The target was a bacterial tartronate semialdehyde reductase, or possibly one domain of it. The modelled site lay on a helix, the loop after it and part of the next helix. The binder was a 115-residue nanobody, numbered sequentially along its chain rather than by an antibody scheme.

Target sequence: MTIKVGFIGLGIMGKPMSKNLLKAGYSLVVSDRNPEAIADVIAAGAETATTPKAIAEQCDVIITMLPNSPHVKEVALGENGIIEGAKPGTVVIDMSSIAPLASREISEALKAKGIDMLDAPVSGGEPKAIDGTPVGDGRRR

Starting nanobody: QVQLVESGGGLVQAGGSLRLSCAASGFTLRDAIVYWYRQAPGKEREWVAAIYVDDGRTEYADSVKGRFTISRDNAKNTVYLQMNSLKPEDTAVYYCYVAENRSYWGQGTQVTVSA

In silico complex, binder last:
């Protein structure tokens, strides 16, 4: 039994965070706008998919690490976004630094589809954030 | 069954050209992003080029811009990498990597550029 974790955003912070998850033994499906960033993480053992929707269709936990509020909103709620592919019970962990009102707006829209959104607990890093979710320790449904 | 087959590799002198093919069977490339990667001995796999098969948008690594061209033929369910002005540092195994809902690696084709 293997959980798949989506990781969207492989910038300066997201790329090393995604590699840490691979070292911790998680299966990852990653996405970024920069093909070189994807290549580096694939070389470390990840897979990729073309859209946040496609990632959400195959992952129970999805981490976002993106530069700003408009990027997180587009990935979560936009065309081919997480909201179009995720099943009820999916957890989104946003580790981005976005405006609190934007985070609330996105969280409310996701919740309407049964998708929970959490602020990341940065003190333990990404593996601990995953372990702290209803889905992060395996299939509990 | 899903299959990706690269072909077109070989030995070529510096300054020469090769065209690589990545042919898919068992699924259509229509909505995929197709990447070419390469891996030289003892080095990490690196990205070379990408094409969004649906509309034909392309992107290239800086090391190959102006020399390599990625293209598609939807009727043949195939993506090509035209490699011109080849250099010894282009020597590597070239892989196609196809991403849609799932992702698939090809088995690779060897390109060797002699000085």
């Amino acid at each position: 039994m293997t959980i798949k974790v989506g990781f969207i955003g492989l910038g300066i912070m997201g790329k090393p965070m995604s590699k840490n998850l691979l070292k911790a033994g998680y299966s990852l499906v990653v996405s970024d706008r920069n093909p070189e960033a994807i290549a580096d993480v694939i070389a470390a053992g990840a897979e990729t998919a073309t859209t946040p929707k496609a990632i959400a269709e195959q992952c129970d936990v999805i981490i976002t690490m993106l530069p700003n509020s408009p990027h997180v909103k587009e990935v979560a709620l936009g065309e081919n976004g997480i909201i179009e592919g995720a099943k009820p019970g999916t957890v989104v962990i946003d580790m981005s630094s976005i405006a609190p009102l934007a985070s609330r707006e996105i969280s409310e829209a996701l919740k309407a589809k049964g998708i929970d959104m959490l602020d990341a607990p940065v003190s333990g890093g990404e593996p601990k954030a995953i372990d702290g979710t209803p889905v992060g320790d395996g299939r509990r449904r | 069954q899903v299959q990706l087959v690269e072909s077109g590799g070989g030995l070529v002198q510096a300054g020469g050209s090769l065209r690589l093919s990545c042919a898919a069977s068992g699924f259509t490339l229509r909505d995929a992003i197709v990447y070419w990667y390469r891996q030289a001995p003892g080095k990490e796999r690196e990205w070379v080029a990408a094409i969004y098969v649906d509309d034909g948008r392309t992107e290239y690594a800086d090391s190959v811009k102006g020399r390599f061209t990625i293209s598609r033929d939807n009727a043949k369910n195939t993506v090509y990498l035209q490699m011109n002005s080849l250099k010894p540092e282009d020597t590597a195994v070239y892989y196609c990597y196809v991403a849609e809902n799932r992702s698939y690696w090809g088995q690779g084709t060897q390109v060797t550029v002699s000085a």

All structures and binding outcomes here were computed, and none was measured. Each mutant was compared with the parent, meaning the best design up to that point.

## Mutant 1: R102Q

The binder's R102, in CDR3, only grazed target Q58. The read on R102Q was a probable loss in predicted affinity. The mutant had no reliable pose, and so faint an original contact did not explain the loss.

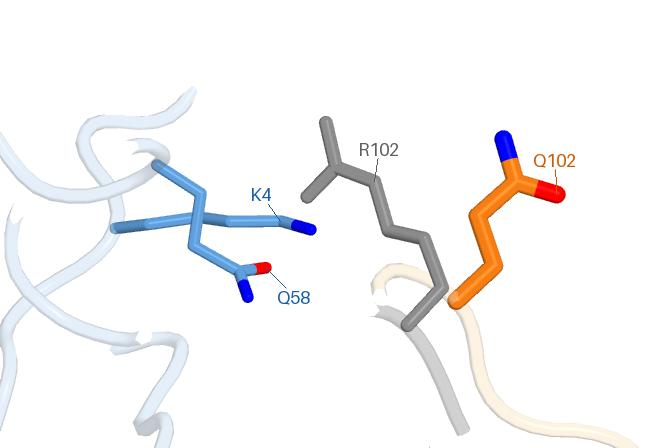
R102Q near target K4 and Q58, with the old side chain in gray, the new one in orange and target residues in blue. Throughout, dashed lines are the polar contacts of just the one model drawn; the discussion ignores those that don't recur across predictions.

## Mutant 2: Y97W

The binder's Y97, in CDR3, lay against target I42 and T48 and hydrogen-bonded to the T48 backbone. Introduced into the binder, Y97W compromised the predicted affinity. No dependable pose emerged. Tryptophan is aromatic too, but it is bulkier and lacks the hydroxyl that presumably made the bond.

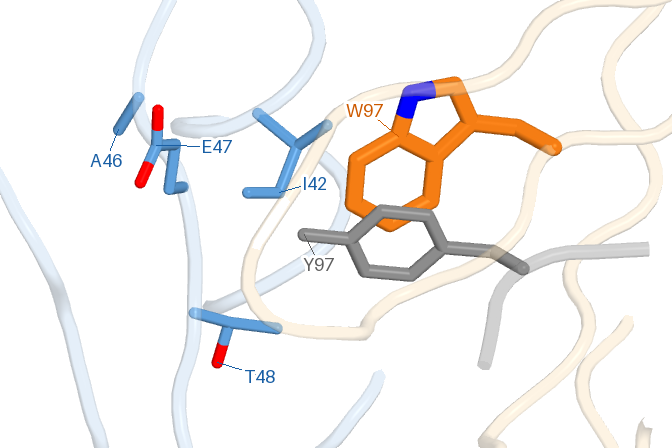
Y97W beside target I42, A46, E47 and T48.

## Mutant 3: Y97D

Y97D put a short acid in place of the same tyrosine, which touched target I42 and T48. The computed verdict was a loss. The pose was again uncertain. Aspartate probably could neither cover the hydrophobic I42 nor reach the T48 backbone.

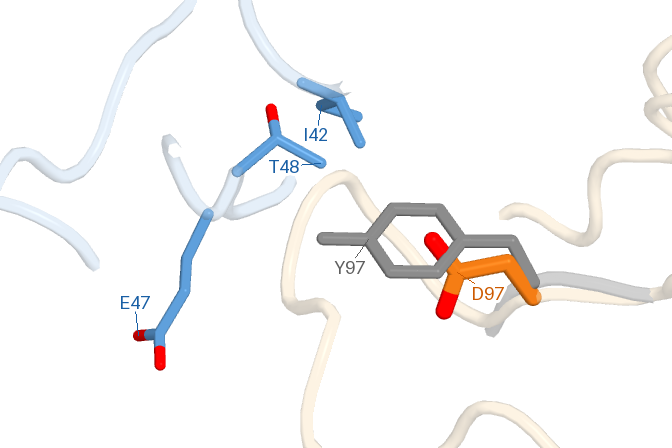
Y97D laid onto the parent's pose, with target I42, E47 and T48.

## Mutant 4: A32N

The binder's A32, in CDR1, was at the very edge of contact with target T50. For A32N, the predicted outcome was a loss of affinity. The model could not place the mutant with confidence, and the contacts offered no reason why.

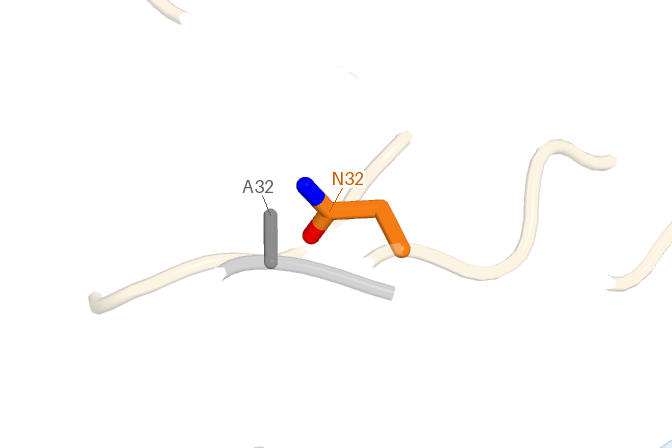
A32N, with no target residue close enough to be drawn.

## Mutant 5: N101A

The binder's N101, in CDR3, hydrogen-bonded through its backbone to target Q58. Predicted affinity following N101A turned out lower. No trustworthy pose was found. Alanine keeps the backbone groups, so the asparagine side chain may have helped shape the loop.

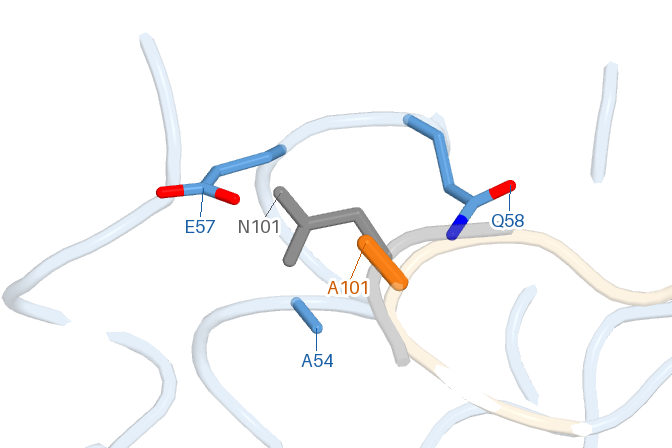
N101A near target A54, E57 and Q58.

## Mutant 6: Y35G

The binder's Y35, in CDR1, brushed target P35 and I38. The modelling suggested that Y35G probably cost affinity. Its pose was unreliable. Removing the whole side chain may have left a gap against the target helix or loosened the binder's strand.

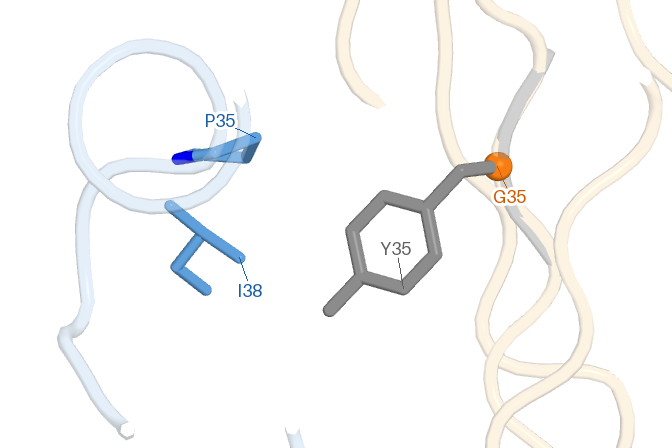
Y35G laid onto the parent's pose, with target P35 and I38.

## Mutant 7: I33Q

The binder's I33, in CDR1, rested on target T50. With I33Q in place, the predicted affinity improved, and this mutant became the parent. Glutamine kept the same contact. A neutral polar side chain may have suited the threonine better, although no new hydrogen bond appeared there.

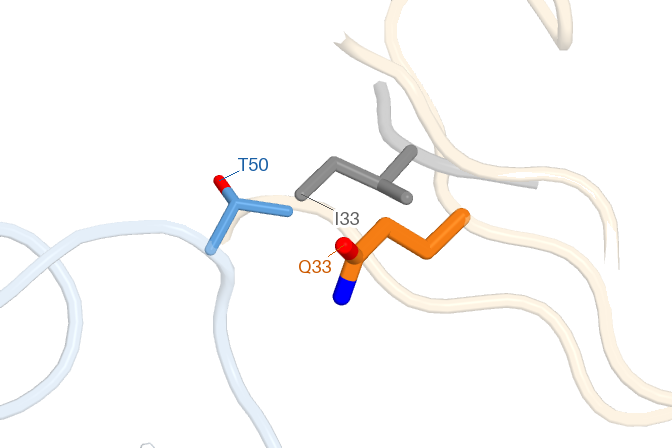
I33Q beside target T50.

## Mutant 8: E59H

The binder's E59, in CDR2, sat against target P35. The computed verdict on E59H was a gain, and the swap joined I33Q in the parent. Histidine also touched P35. Its ring plausibly made a better partner for proline, and the swap removed a negative charge from the vicinity of target E36.

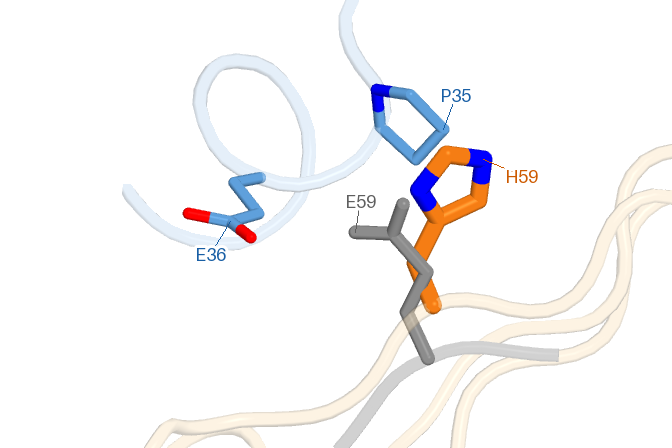
E59H near target P35 and E36.

## Mutant 9: Y35D

In the current parent, the binder's Y35 pressed against target I38, A39 and I42. For Y35D, the prediction was a large loss of affinity. The mutant had no convincing pose. As with glycine, the ring was gone, and this time a charge faced a hydrophobic patch, which probably added to the cost.

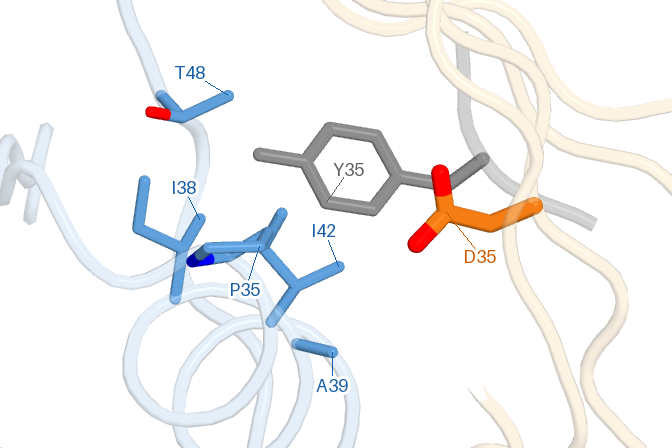
Y35D with target P35, I38, A39, I42 and T48.

## Mutant 10: Y97I

The binder's Y97 still contacted target I42 and T48 and bonded to the T48 backbone. Predicted affinity following Y97I turned out much lower. The pose could not be settled. Hydrophobicity alone was apparently not enough, since isoleucine lacks both the reach of tyrosine and its hydroxyl.

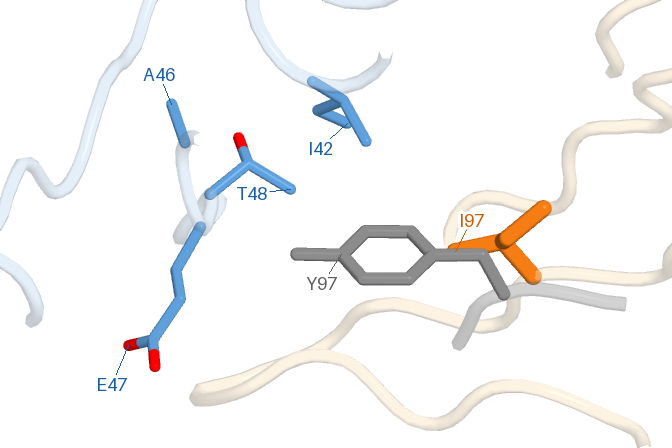
Y97I beside target I42, A46, E47 and T48.

## Mutant 11: Y52I

The binder's Y52, in CDR2, leaned on target P35. The read on Y52I was a probable gain in predicted affinity, and it was carried forward with I33Q+E59H. Isoleucine preserved the P35 contact. A more compact hydrophobic side chain may have let the binder sit more snugly at the start of the helix.

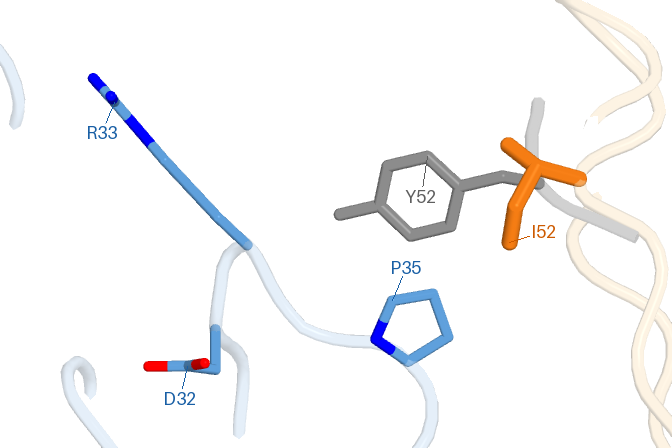
Y52I near target D32, R33 and P35.

## Mutant 12: Y97N

Y97N replaced the binder tyrosine that spanned target I42 and T48 with a small amide. The swap severely compromised the predicted affinity. Asparagine only skimmed I42 and lost both the packing and the hydrogen bond at T48. A new contact between binder S103 and target E47 did not compensate. Taken together, the swaps at 97 suggested a need for both the ring and the hydroxyl of tyrosine.

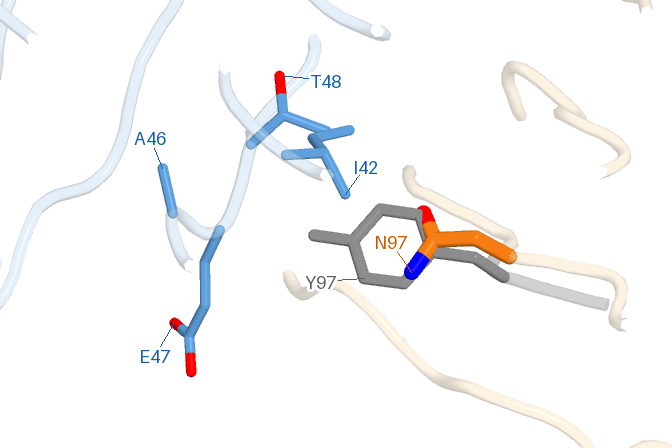
Y97N beside target I42, A46, E47 and T48.

## Mutant 13: N101D

The binder's N101 now touched target A54 as well as bonding through its backbone to Q58. The computed verdict on N101D was neutral, so the parent stayed. Aspartate kept both contacts, though it brought a like charge close to target E57. Unlike alanine, it has nearly the shape of asparagine, which may be what mattered here.

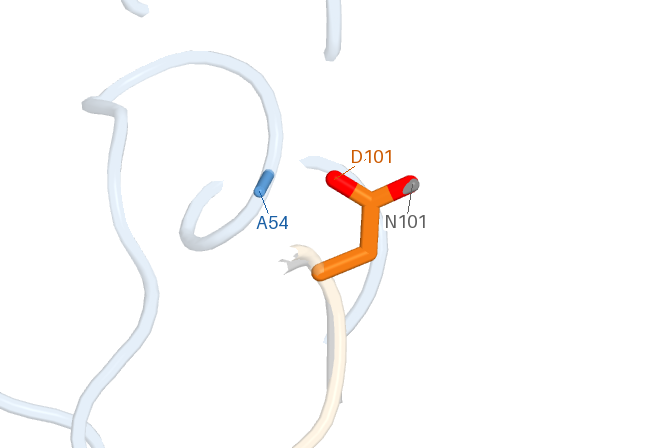
N101D beside target A54.

## Mutant 14: S103H

The binder's S103, in CDR3, made only glancing contact with target E47 and T48. For S103H, the predicted outcome was a large loss of affinity. Histidine packed against E47 and hydrogen-bonded to it, but binder Q33 and E100 lost their hold on target T50, and binder N101 left target A54. The larger side chain probably displaced CDR3, gaining one local interaction at the expense of others.

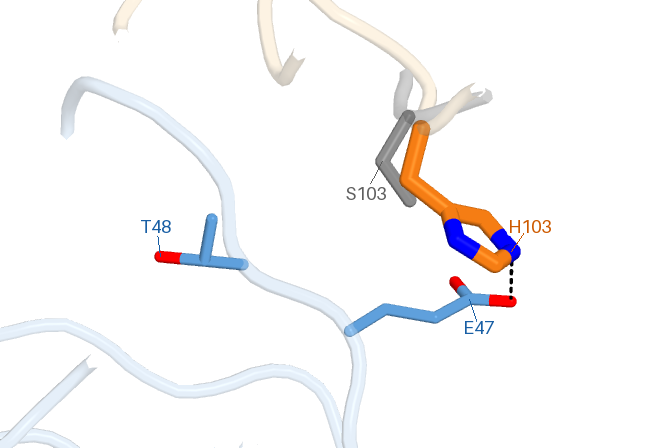
S103H beside target E47 and T48.

## Mutant 15: I52F

The binder's I52 was in contact with target P35. Predicted affinity following I52F turned out lower. Phenylalanine still touched P35, so the contacts alone did not separate the two. Isoleucine had now outdone both tyrosine and phenylalanine, suggesting that an aromatic ring fitted this spot less well.

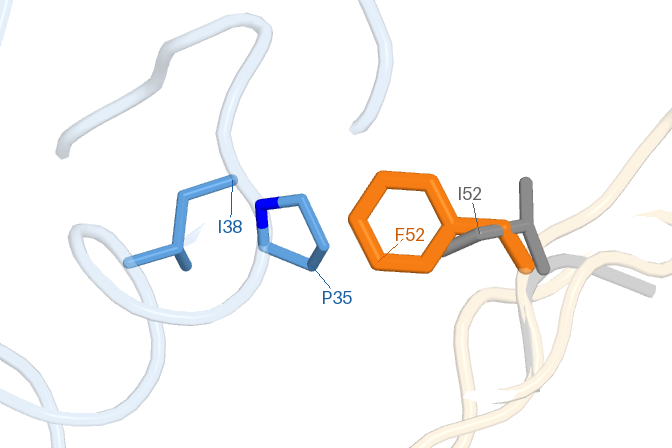
I52F near target P35 and I38.

## Mutant 16: E100R

The binder's E100, in CDR3, formed a backbone-to-backbone hydrogen bond with target T50. The modelling suggested that E100R probably made no real difference, and it was not kept. Arginine retained that bond and added another from its own backbone to T50. The charge reversal likely mattered little because the main chain made the contacts.

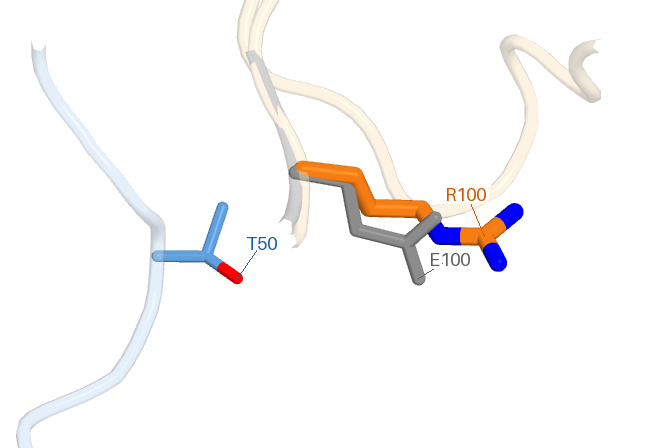
E100R beside target T50.

## Mutant 17: Q33E

The binder's Q33 lay against target T50. Introduced into the parent, Q33E weakened the predicted affinity. Glutamate kept the contact and has almost the same shape, so its charge, or the loss of the amide's hydrogen-bond donor, was the likely cause.

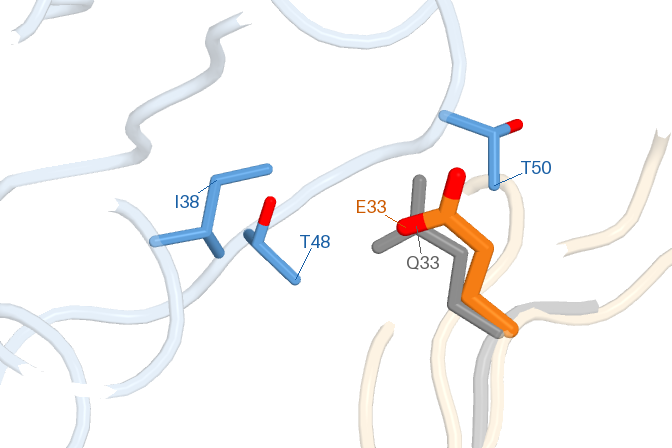
Q33E near target I38, T48 and T50.

## Mutant 18: E100I

E100I placed a branched hydrophobic residue where the binder's glutamate paired its backbone with that of target T50. The computed verdict was neutral, and the parent was retained. Isoleucine made the same two backbone bonds as arginine had. Binder N101 lost its contact with target A54, and binder R102 lost the packing and hydrogen bond it had by then formed with target Q58, without an evident net cost.

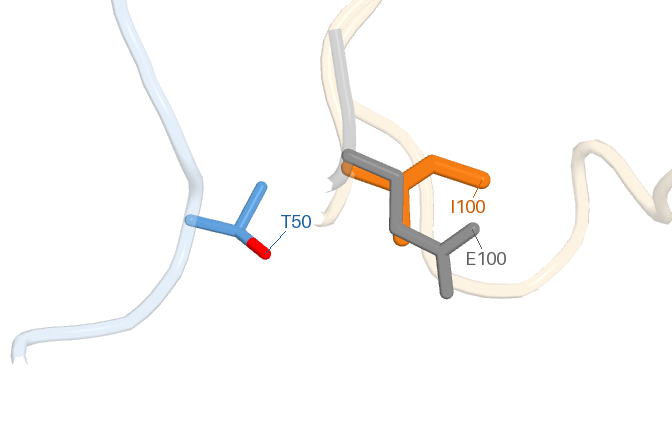
E100I beside target T50.

## The resulting design and what the target favors

The best design overall was I33Q+Y52I+E59H. It had a confidently modelled interface and was predicted to bind far better than the starting nanobody.

Final sequence: QVQLVESGGGLVQAGGSLRLSCAASGFTLRDAQVYWYRQAPGKEREWVAAIIVDDGRTHYADSVKGRFTISRDNAKNTVYLQMNSLKPEDTAVYYCYVAENRSYWGQGTQVTVSA

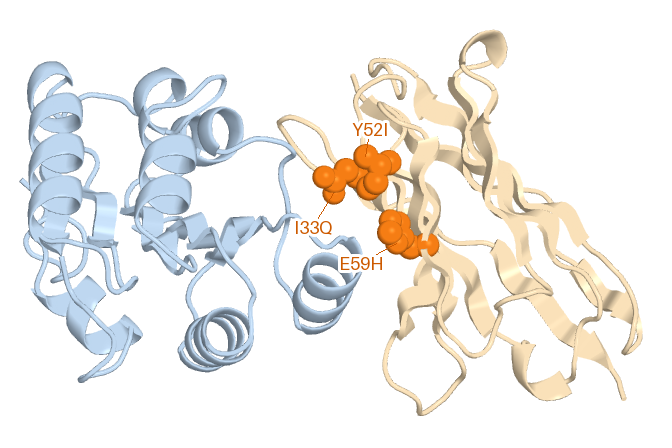
The whole final complex, with the target in pale blue, the binder in pale orange and the side chains that differ from the start as orange spheres.

The predictions favored aromatic cover for the hydrophobic face of the target helix. Binder Y35 spread over target P35, I38, A39 and I42, while binder Y97 bridged I42 and T48 and bonded to the T48 backbone. Every replacement tried for either tyrosine did worse. Framework residues Y37, W47 and W105 completed this cover in the model but were never swapped.

Around that core, the predictions favored a compact hydrophobic residue at binder 52 and histidine over glutamate at 59, both against target P35. At binder 33, facing target T50, they favored a neutral amide. In CDR3, position 100 worked through its backbone and tolerated acidic, basic and hydrophobic side chains, while 101 accepted asparagine or aspartate but not alanine. Binder A32, R102 and S103 were best left alone, on the evidence of one swap each.

The changes to avoid, by these predictions, were losing either key tyrosine, placing an acid at 33, returning an aromatic ring to 52, and adding bulk at 103 that could pull the binder away from target T50.